The target is a minor tail protein from unclassified Caudoviricetes, or possibly one domain of it.

Target sequence: MNNATVTTKSASELVEGDVIIVPQTNIRAEVLLFWPAMTAPETHLEVAAVGPRGGRFALRLELTEELTVLS

Starting antibody Fv, with each chain numbered sequentially: VH: EVQLVESGGGLVKPGGSLRLSCAASGFTLDNAWSNWVRQAPGKGLEWVGRIIGFGPGSPTDYAAPVKGRFTISRDDSKNTLYLQMNSLKSEDTAVYYCTTEKESFDDEPYFDYWGQGTLVTVSS VL: QSVLTQPPSVSGAPGQRVTISCTGSSSNILGRHYVYWYQQLPGTAPKLIIYGDSYRPSGVPDRFSASKSGPSASLAITGLQAEDEADYYCQSDGPSSPLSLVFGTGTKVTVL

Computed backbone of the complex, before any changes:
Amino acid sequence: MNNATVTTKSASELVEGDVIIVPQTNIRAEVLLFWPAMTAPETHLEVAAVGPRGGRFALRLELTEELTVLS
Amino acid sequence: EVQLVESGGGLVKPGGSLRLSCAASGFTLDNAWSNWVRQAPGKGLEWVGRIIGFGPGSPTDYAAPVKGRFTISRDDSKNTLYLQMNSLKSEDTAVYYCTTEKESFDDEPYFDYWGQGTLVTVSS
Amino acid sequence: QSVLTQPPSVSGAPGQRVTISCTGSSSNILGRHYVYWYQQLPGTAPKLIIYGDSYRPSGVPDRFSASKSGPSASLAITGLQAEDEADYYCQSDGPSSPLSLVFGTGTKVTVL
């Protein structure tokens, strides 16, 4: 029922414009930019994101983390 | 109480250097996005540069007029942002504001904080 | 480069409605990015009055409202009061990177 509008991808597959559910907080966020984390560039990604009301913040994710993506 | 306080402004000759500080209190910089914004006397707001959270290695970007001359950094142990300004020109004369923004994850509103500014005058 | 163009000034009598336009140099800038509005009273730092296109921070009167349509954003002030006399700036992200910012050219609101 909800599967047609909700997919998953790993953090390593993110592209700019993806709308994700942030793990642990469950807030919706749009991905603006991402880069390898300086302290762990082979395993972690840092992401610039914007929340549902335009608030900006950064995230740190494992590259293998499975993310819920909204269409 | 949330506060951003800029310091380090003053009079400097063309070609000189100056380092501005922006001390944050009442919150931690953490994963917030921070900017430097300037305003020349009698003029509008002009973005100078931005740093995204997480300390060292965080991405920065700069407005074209200052790229290569200005550098933003932060020191999380002091909860402080810096703006290093080199090769200063008369057109860099302005009040410099630091700003910090962060989406609240609980039902709290979006946060956007500005300091009161510090004046930099570049003159012979 | 990218510019957010605003009228240099607008004016109104107390109690009237004024609007301030904010137009991107490319039609896709404002359509893709959130717009923020700032009020700057004389001699003070700017203060956020609208974020995320249309949301008011706590403490901002509901006579301030904003909307976005296509390449344009608009701030409206209804019930204009003397304390609304200030400079107003729109702001959005730059077109090529979410790291860059652009401010509008600024609008002086005068209360007659």
């Amino acid at each position: 029922m909800n599967n047609a509008t909700v997919t998953t991808k790993s953090a390593s597959e993110l592209v700019e414009g993806d709308v994700i559910i942030v793990p642990q907080t469950n807030i919706r966020a749009e991905v603006l930019l991402f880069w390898p984390a300086m302290t762990a560039p082979e395993t972690h990604l840092e992401v610039a994101a914007v929340g549902p009301r335009g608030g900006r913040f950064a995230l740190r994710l494992e590259l293998t983390e499975e993310l819920t993506v909204l269409s | 109480e949330v506060q951003l306080v800029e310091s380090g402004g003053g009079l400097v000759k063309p070609g000189g250097s100056l380092r501005l500080s922006c001390a944050a209190s009442g919150f931690t910089l953490d994963n917030a996005w921070s900017n430097w914004v300037r305003q020349a006397p009698g003029k509008g707001l002009e973005w100078v540069g931005r740093i995204i959270g997480f300390g060292p290695g965080s991405p920065t970007d700069y407005a074209a007029p200052v790229k290569g001359r200005f550098t933003i950094s932060r020191d999380d142990s002091k909860n402080t942002l810096y703006l290093q300004m080199n090769s200063l020109k008369s057109e860099d004369t302005a009040v410099y504001y630091c700003t910090t923004e962060k989406e609240s994850f609980d039902d709290e509103p979006y946060f956007d904080y500005w300091g009161q500014g510090t004046l930099v005058t570049v003159s012979s | 480069q990218s510019v957010l163009t605003q009228p240099p000034s607008v004016s109104g009598a107390p109690g009237q409605r004024v609007t301030i336009s904010c137009t991107g140099s490319s039609s896709n800038i404002l359509g893709r990015h959130y717009v923020y509005w700032y009020q700057q009273l004389p001699g003070t730092a700017p203060k956020l009055i609208i974020y995320g296109d249309s949301y008011r921070p706590s403490g901002v009167p509901d006579r301030f409202s904003a909307s976005k349509s296509g390449p344009s954003a608009s701030l409206a002030i209804t019930g204009l009061q003397a304390e609304d006399e200030a400079d107003y700036y729109c702001q959005s992200d730059g077109p090529s990177s979410p790291l860059s910012l652009v401010f509008g050219t600024g609008t002086k609101v005068t209360v007659l």

All structures and binding effects here are computed, not measured, and may be mistaken.

Do light-chain Tyr34 to Gln and Pro98 to Ile make a tighter or a looser binder than the starting design?

Prediction: Looser. Tyr34 rests against the target's Val50 and Gly54, whereas Gln reaches only Gly54. Ile98 adds target Leu33 to proline's contact with Leu32, and heavy-chain Glu103 gains a salt bridge to target Arg53. Losing the broad aromatic ring may outweigh these gains. The starting design remains the working design.

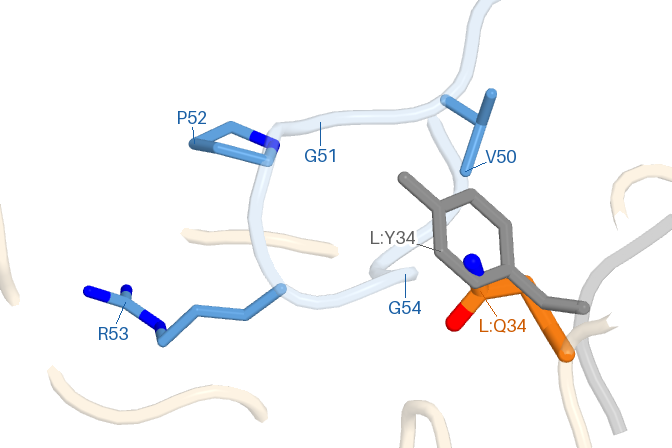
Light-chain Tyr34 to Gln beside target Val50 and Gly54, with the old side chain gray, the new one orange and target residues blue. These views use one predicted model apiece and draw its polar contacts as dashes; only those that persist from model to model count as bonds in the text.

Does the working design gain or lose affinity with heavy-chain Glu103 to Met and Tyr110 to Leu?

Prediction: It gains affinity. Glu103 touches target Phe57 and makes a backbone hydrogen bond with target Arg56. Met gives up that bond but lies across Gly55 and Phe57, a surface that plausibly prefers a nonpolar chain to a charge. Leu110 only grazes Gly55, where tyrosine packed. Both substitutions are carried forward, their separate effects unknown.

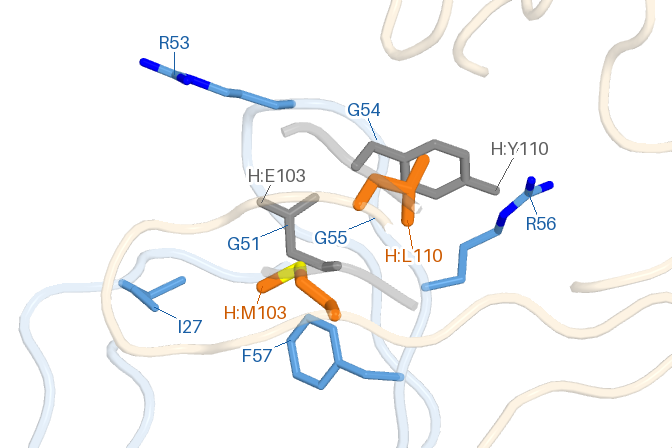
Heavy-chain Glu103 to Met and Tyr110 to Leu near target Gly55, Arg56 and Phe57.

Would heavy-chain Glu108 to Pro and light-chain Tyr55 to Lys make this a weaker binder?

Prediction: Yes, much weaker, and the pose shifts. Glu108 contacts target Ile27 and Pro52 and forms a salt bridge with Arg53, while Pro meets only Gly54. Lys55 replaces a ring lying against Arg53 with a like charge. Repulsion and a stiffened CDR-H3 loop could both contribute. Neither substitution is kept.

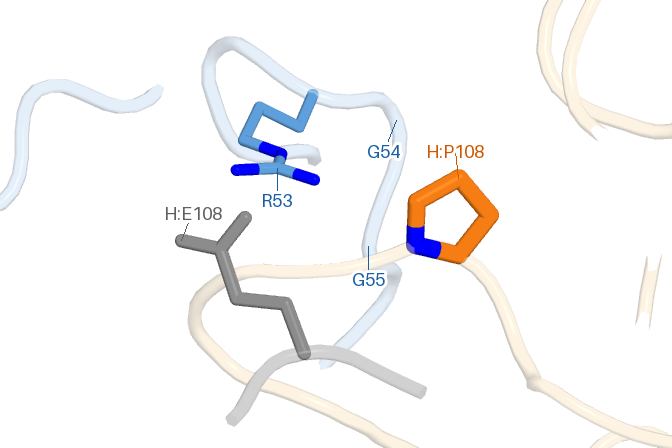
Heavy-chain Glu108 to Pro near target Arg53 and Gly54, with the old binder laid onto the new pose.

Which way does binding move with heavy-chain Gly57 to Trp and Pro59 to Arg, plus light-chain Tyr36 to Gln and Tyr55 to Glu?

Prediction: Sharply downward, with a shifted pose. Gly57 barely reaches target Met38, while Trp contacts Ala37, Met38, Glu46 and Arg60 and hydrogen-bonds through the backbone to Trp35. Arg59 keeps proline's contact with Trp35, and Glu55 adds a salt bridge to Arg53. Gln36, however, loses tyrosine's packing and hydrogen bonds with target Gly54 and Arg56, which may be the costly part. All four are dropped.

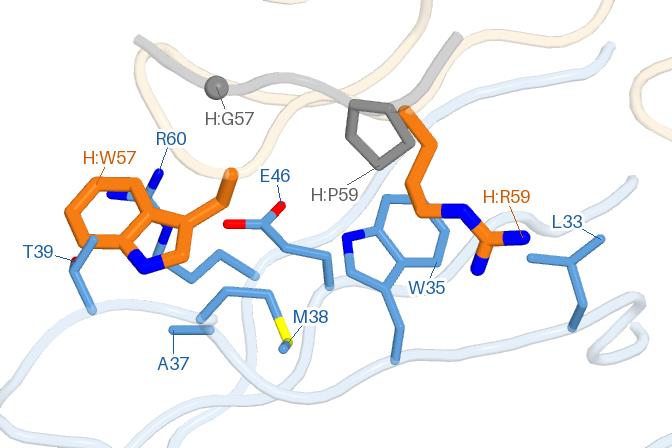
Heavy-chain Gly57 to Trp and Pro59 to Arg near target Trp35, Met38 and Glu46, with the old binder laid onto the new pose.

Are heavy-chain Ile52 to Ala, Phe54 to Trp, Pro109 to Ser and Phe111 to Ile likely to harm binding?

Prediction: No, they are likely beneficial. Trp54 covers the same target residues as phenylalanine (Glu46, Ala58, Leu59 and Arg60) with a larger ring, though without the backbone hydrogen bond to Glu46. Ala52 gives up isoleucine's packing against Phe57 and Ala58, perhaps making room, and heavy-chain Asn31 recovers hydrogen bonds to target Ala58 lost in the second step. Positions 109 and 111 have no lasting target contact before or after. All four enter the working design.

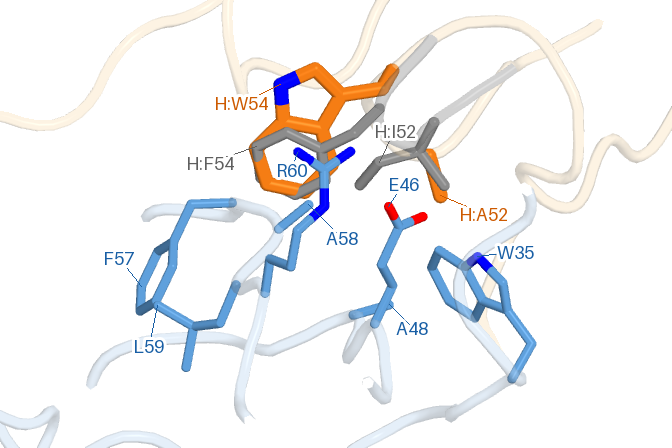
Heavy-chain Phe54 to Trp and Ile52 to Ala near target Glu46, Ala58, Leu59 and Arg60.

Is binding tighter or looser with heavy-chain Trp33 to Phe, Pro59 to Ile and Met103 to Phe, plus light-chain Pro98 to Leu?

Prediction: Far looser. Phe33 still sits against target Ala48, Arg56 and Phe57 and adds Ala58, but it loses Leu32 and lacks the ring NH for tryptophan's hydrogen bond to the Phe57 backbone. Ile59 and Leu98 keep their predecessors' contacts, and Phe103 adds target Ile27. Position 33 is a plausible cause, though not tested alone. The set is discarded.

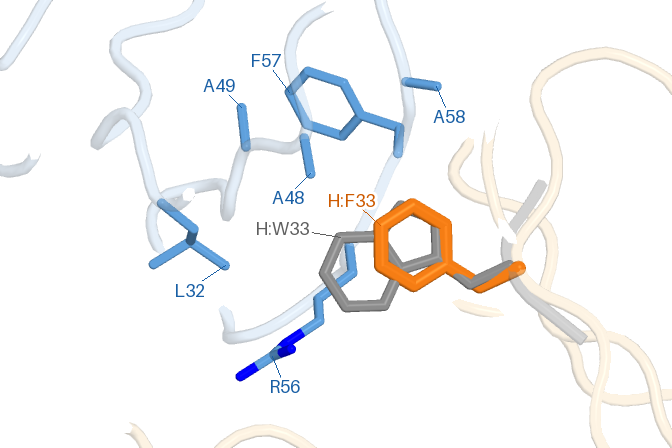
Heavy-chain Trp33 to Phe among target Leu32, Ala48, Arg56 and Phe57.

Is affinity gained or lost with heavy-chain Gly53 to Pro and Leu110 to Asp?

Prediction: Much is lost, and the complex cannot be placed with confidence, so the new contacts are unknown. Beforehand, Gly53 brushes target Ala58 and Leu110 rests on Gly55. Proline may distort CDR-H2, and aspartate may put a charge where a nonpolar group fits. The working design stands.

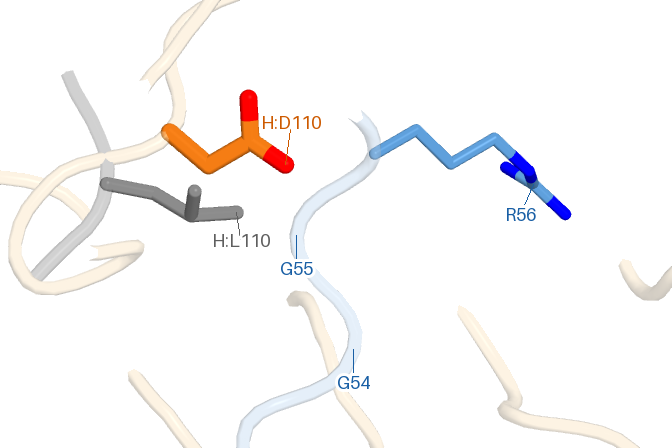
Heavy-chain Leu110 to Asp near target Gly54, Gly55 and Arg56.

Might heavy-chain Ala52 to Gly, with light-chain Tyr34 to Met and Tyr55 to Glu, weaken binding?

Prediction: Yes, greatly. In the working design, Tyr34 spans target Val50, Pro52, Arg53 and Gly54 and hydrogen-bonds to the backbone of Gly51 and Pro52. Met retains only Gly54, suggesting that a flexible chain cannot replace this ring and its hydroxyl. Gly52 loses alanine's faint contacts, and heavy-chain Asn31 leaves target Ala58. Glu55 forms a salt bridge with Arg53 without rescuing the variant, and nothing is kept.

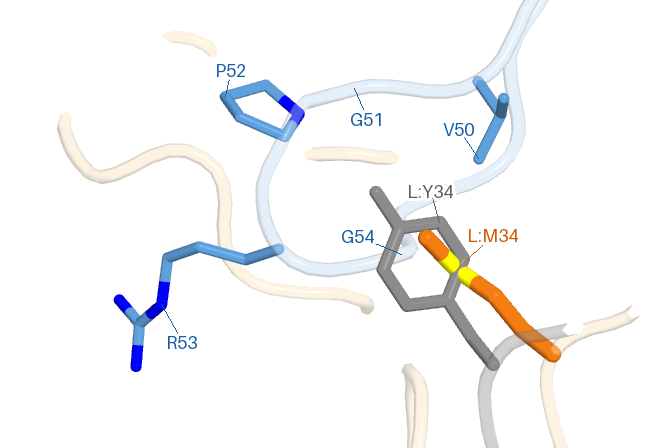
Light-chain Tyr34 to Met beside the target stretch from Val50 to Gly54.

In which direction do heavy-chain Asn31 to Met and Pro59 to Asn move binding?

Prediction: Nowhere; it stays about flat. Met31 loses asparagine's packing and hydrogen bonds at target Ala58, and Asn59 keeps Trp35 but lets go of Leu33. Heavy-chain Trp33 also loses its bond to the Phe57 backbone, so that bond seems not to be essential. New hydrogen bonds from heavy-chain Trp54 to target Glu46 and heavy-chain Glu101 to target Arg56 may compensate. The working design is unchanged.

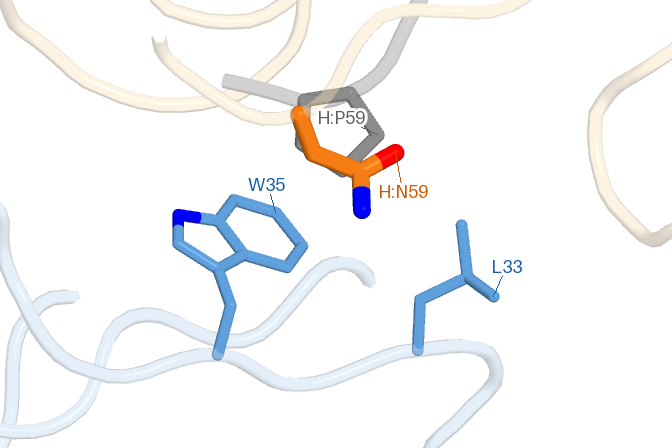
Heavy-chain Pro59 to Asn near target Leu33 and Trp35.

Are heavy-chain Arg50 to Trp and light-chain Tyr36 to Trp likely to be harmful?

Prediction: Yes, likely harmful. Trp50 removes a positive charge near target Arg56, which ought to help, but scarcely reaches Leu33. Trp36 loses tyrosine's hydrogen bond to the Gly54 backbone and only skims Gly54 and Arg56, where tyrosine packed. These bulky rings may fit poorly, and both are dropped.

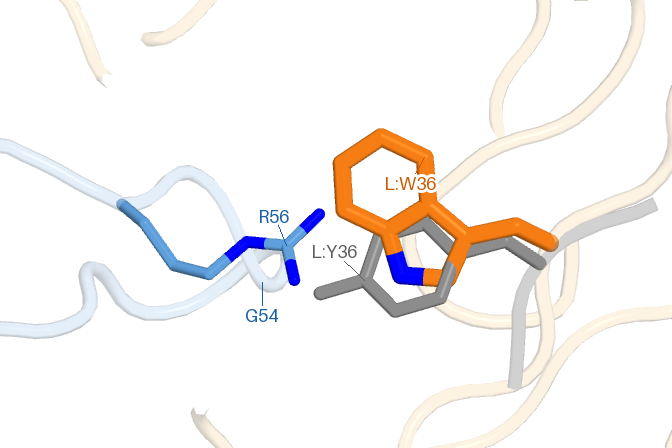
Light-chain Tyr36 to Trp near target Gly54 and Arg56.

Do heavy-chain Gly57 to Pro and Leu110 to Asp, with light-chain Tyr34 to Lys, tighten or loosen binding?

Prediction: They loosen it greatly, and no reliable pose emerges. Gly57 lies lightly against target Trp35 and Met38, Leu110 against Gly55, and Tyr34 along the Val50 to Gly54 turn; their replacements' contacts are unknown. Asp110 has now appeared in both variants without a dependable pose, but proline's rigidity or a lysine near target Arg53 could also matter. None is retained.

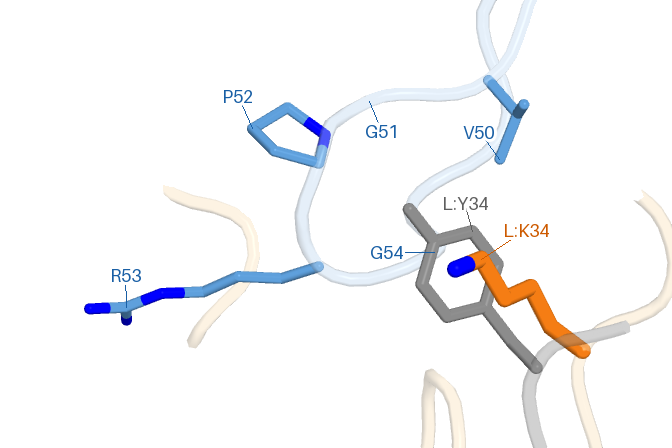
Light-chain Tyr34 to Lys near target Val50, Pro52, Arg53 and Gly54.

Does the binder gain or lose affinity with heavy-chain Asn31 to Trp and Phe105 to Leu, plus light-chain Tyr55 to Glu?

Prediction: It loses a great deal. Phe105 covers a hydrophobic patch of target Val22, Ile27 and Phe57, of which the smaller Leu reaches only Ile27. Trp31 trades hydrogen bonds to Ala58 for packing on Ala58 and Leu59, and Glu55 again pairs with Arg53. Since Met31 was tolerated without those bonds, the uncovered patch or the lost tyrosine seems a likelier cause than their loss. The working design stays.

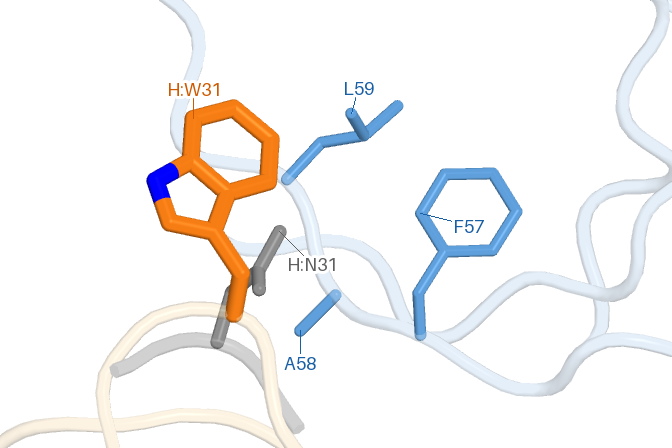
Heavy-chain Asn31 to Trp near target Ala58 and Leu59.

Would heavy-chain Arg50 to Val, Pro56 to Arg and Glu108 to Gly give a weaker binder?

Prediction: Not weaker; stronger, in fact. Val50 has no stable target contact but removes the like charge beside target Arg56, without tryptophan's bulk. Heavy-chain Arg56 touches target Met38 more lightly than proline did, and Gly108 largely gives up glutamate's packing on Ile27, Pro52 and Arg53. Target Arg53 gains hydrogen bonds with heavy-chain Asp107, through the backbone, and light-chain Tyr51. Less repulsion and a more flexible loop may explain the improvement. All three are carried forward.

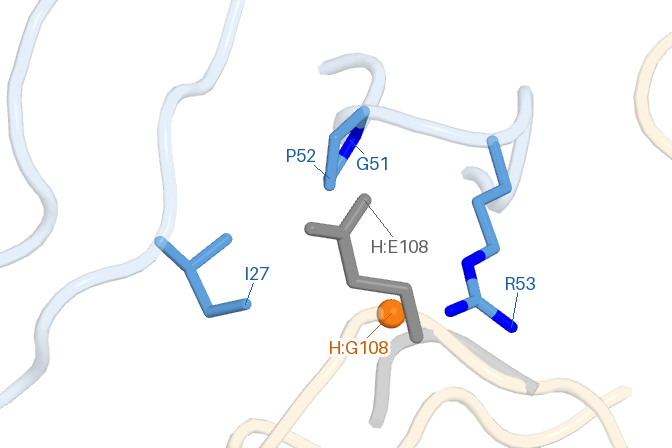
Heavy-chain Glu108 to Gly near target Ile27, Pro52 and Arg53.

Where does binding go with heavy-chain Arg56 to Lys and Leu110 to Phe, plus light-chain Tyr55 to Phe?

Prediction: It stays roughly level. Lys56 settles against target Met38, which arginine only grazed. Phe110 keeps leucine's contact with Gly55, and Phe55 keeps tyrosine's with Arg53, suggesting that the ring matters more there than the hydroxyl. These conservative substitutions are not adopted.

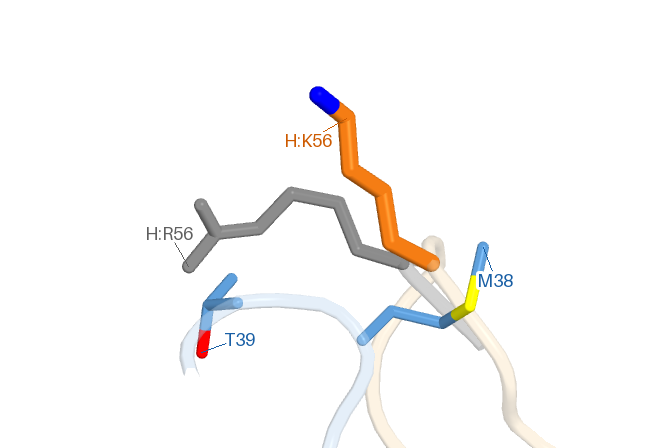
Heavy-chain Arg56 to Lys near target Met38 and Thr39.

Is harm likely from heavy-chain Asn31 to Glu and Asp106 to Tyr, plus light-chain Tyr51 to Thr and Leu101 to Ile?

Prediction: Yes, severe harm. Glu31 loses the hydrogen bonds to target Ala58 and hardly touches it. Thr51 bonds to the backbone of Arg53 but lacks tyrosine's packing against it, and heavy-chain Asp107 loses its own bond there. Positions 106 and 101 remain marginal, near target Ile27 and Arg56 respectively. A poorer hold on Arg53 may contribute. All four are dropped.

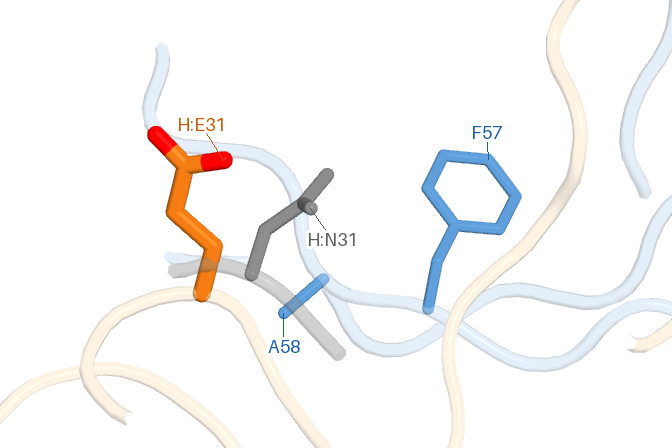
Heavy-chain Asn31 to Glu near target Phe57 and Ala58.

The best design overall comes from the thirteenth step and is predicted, with a confident interface, to bind far better than the start. Its substitutions are all heavy-chain: Arg50 to Val, Ile52 to Ala, Phe54 to Trp, Pro56 to Arg, Glu103 to Met, Glu108 to Gly, Pro109 to Ser, Tyr110 to Leu and Phe111 to Ile.

Final sequence: VH: EVQLVESGGGLVKPGGSLRLSCAASGFTLDNAWSNWVRQAPGKGLEWVGVIAGWGRGSPTDYAAPVKGRFTISRDDSKNTLYLQMNSLKSEDTAVYYCTTEKMSFDDGSLIDYWGQGTLVTVSS VL: QSVLTQPPSVSGAPGQRVTISCTGSSSNILGRHYVYWYQQLPGTAPKLIIYGDSYRPSGVPDRFSASKSGPSASLAITGLQAEDEADYYCQSDGPSSPLSLVFGTGTKVTVL

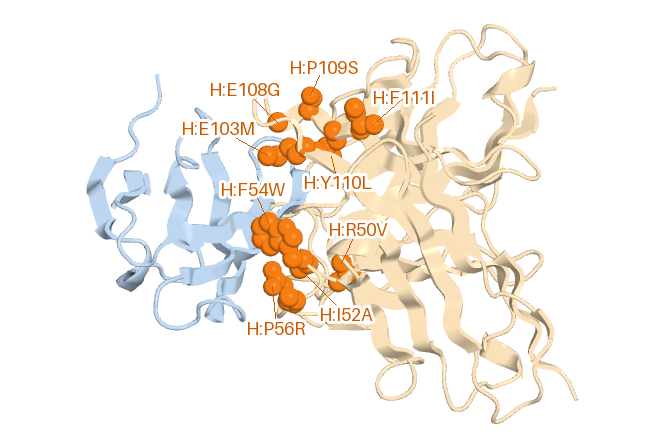
The whole final complex, with the target pale blue, the binder pale orange and side chains that differ from the start as orange spheres.

What does this target want from a binder?

The predictions favor aromatic and nonpolar cover for its strands: heavy-chain Trp33 over target Leu32, Ala48, Arg56 and Phe57, Trp54 over Glu46 and Ala58 to Arg60, and Phe105 over Val22, Ile27 and Phe57. Heavy-chain positions 103 and 110 suit nonpolar side chains against target Gly55, and 50, 52 and 108 do well with small ones. Around the target's Val50 to Gly54 turn, the predictions favor light-chain tyrosines at 34, 36 and 51 and an aromatic ring at 55.

They disfavor replacing those rings, charging light-chain position 55 even for a salt bridge, and placing aspartate at heavy-chain 110 or proline at heavy-chain 53, 57 or 108. Every step combines substitutions, so each of these preferences is an inference.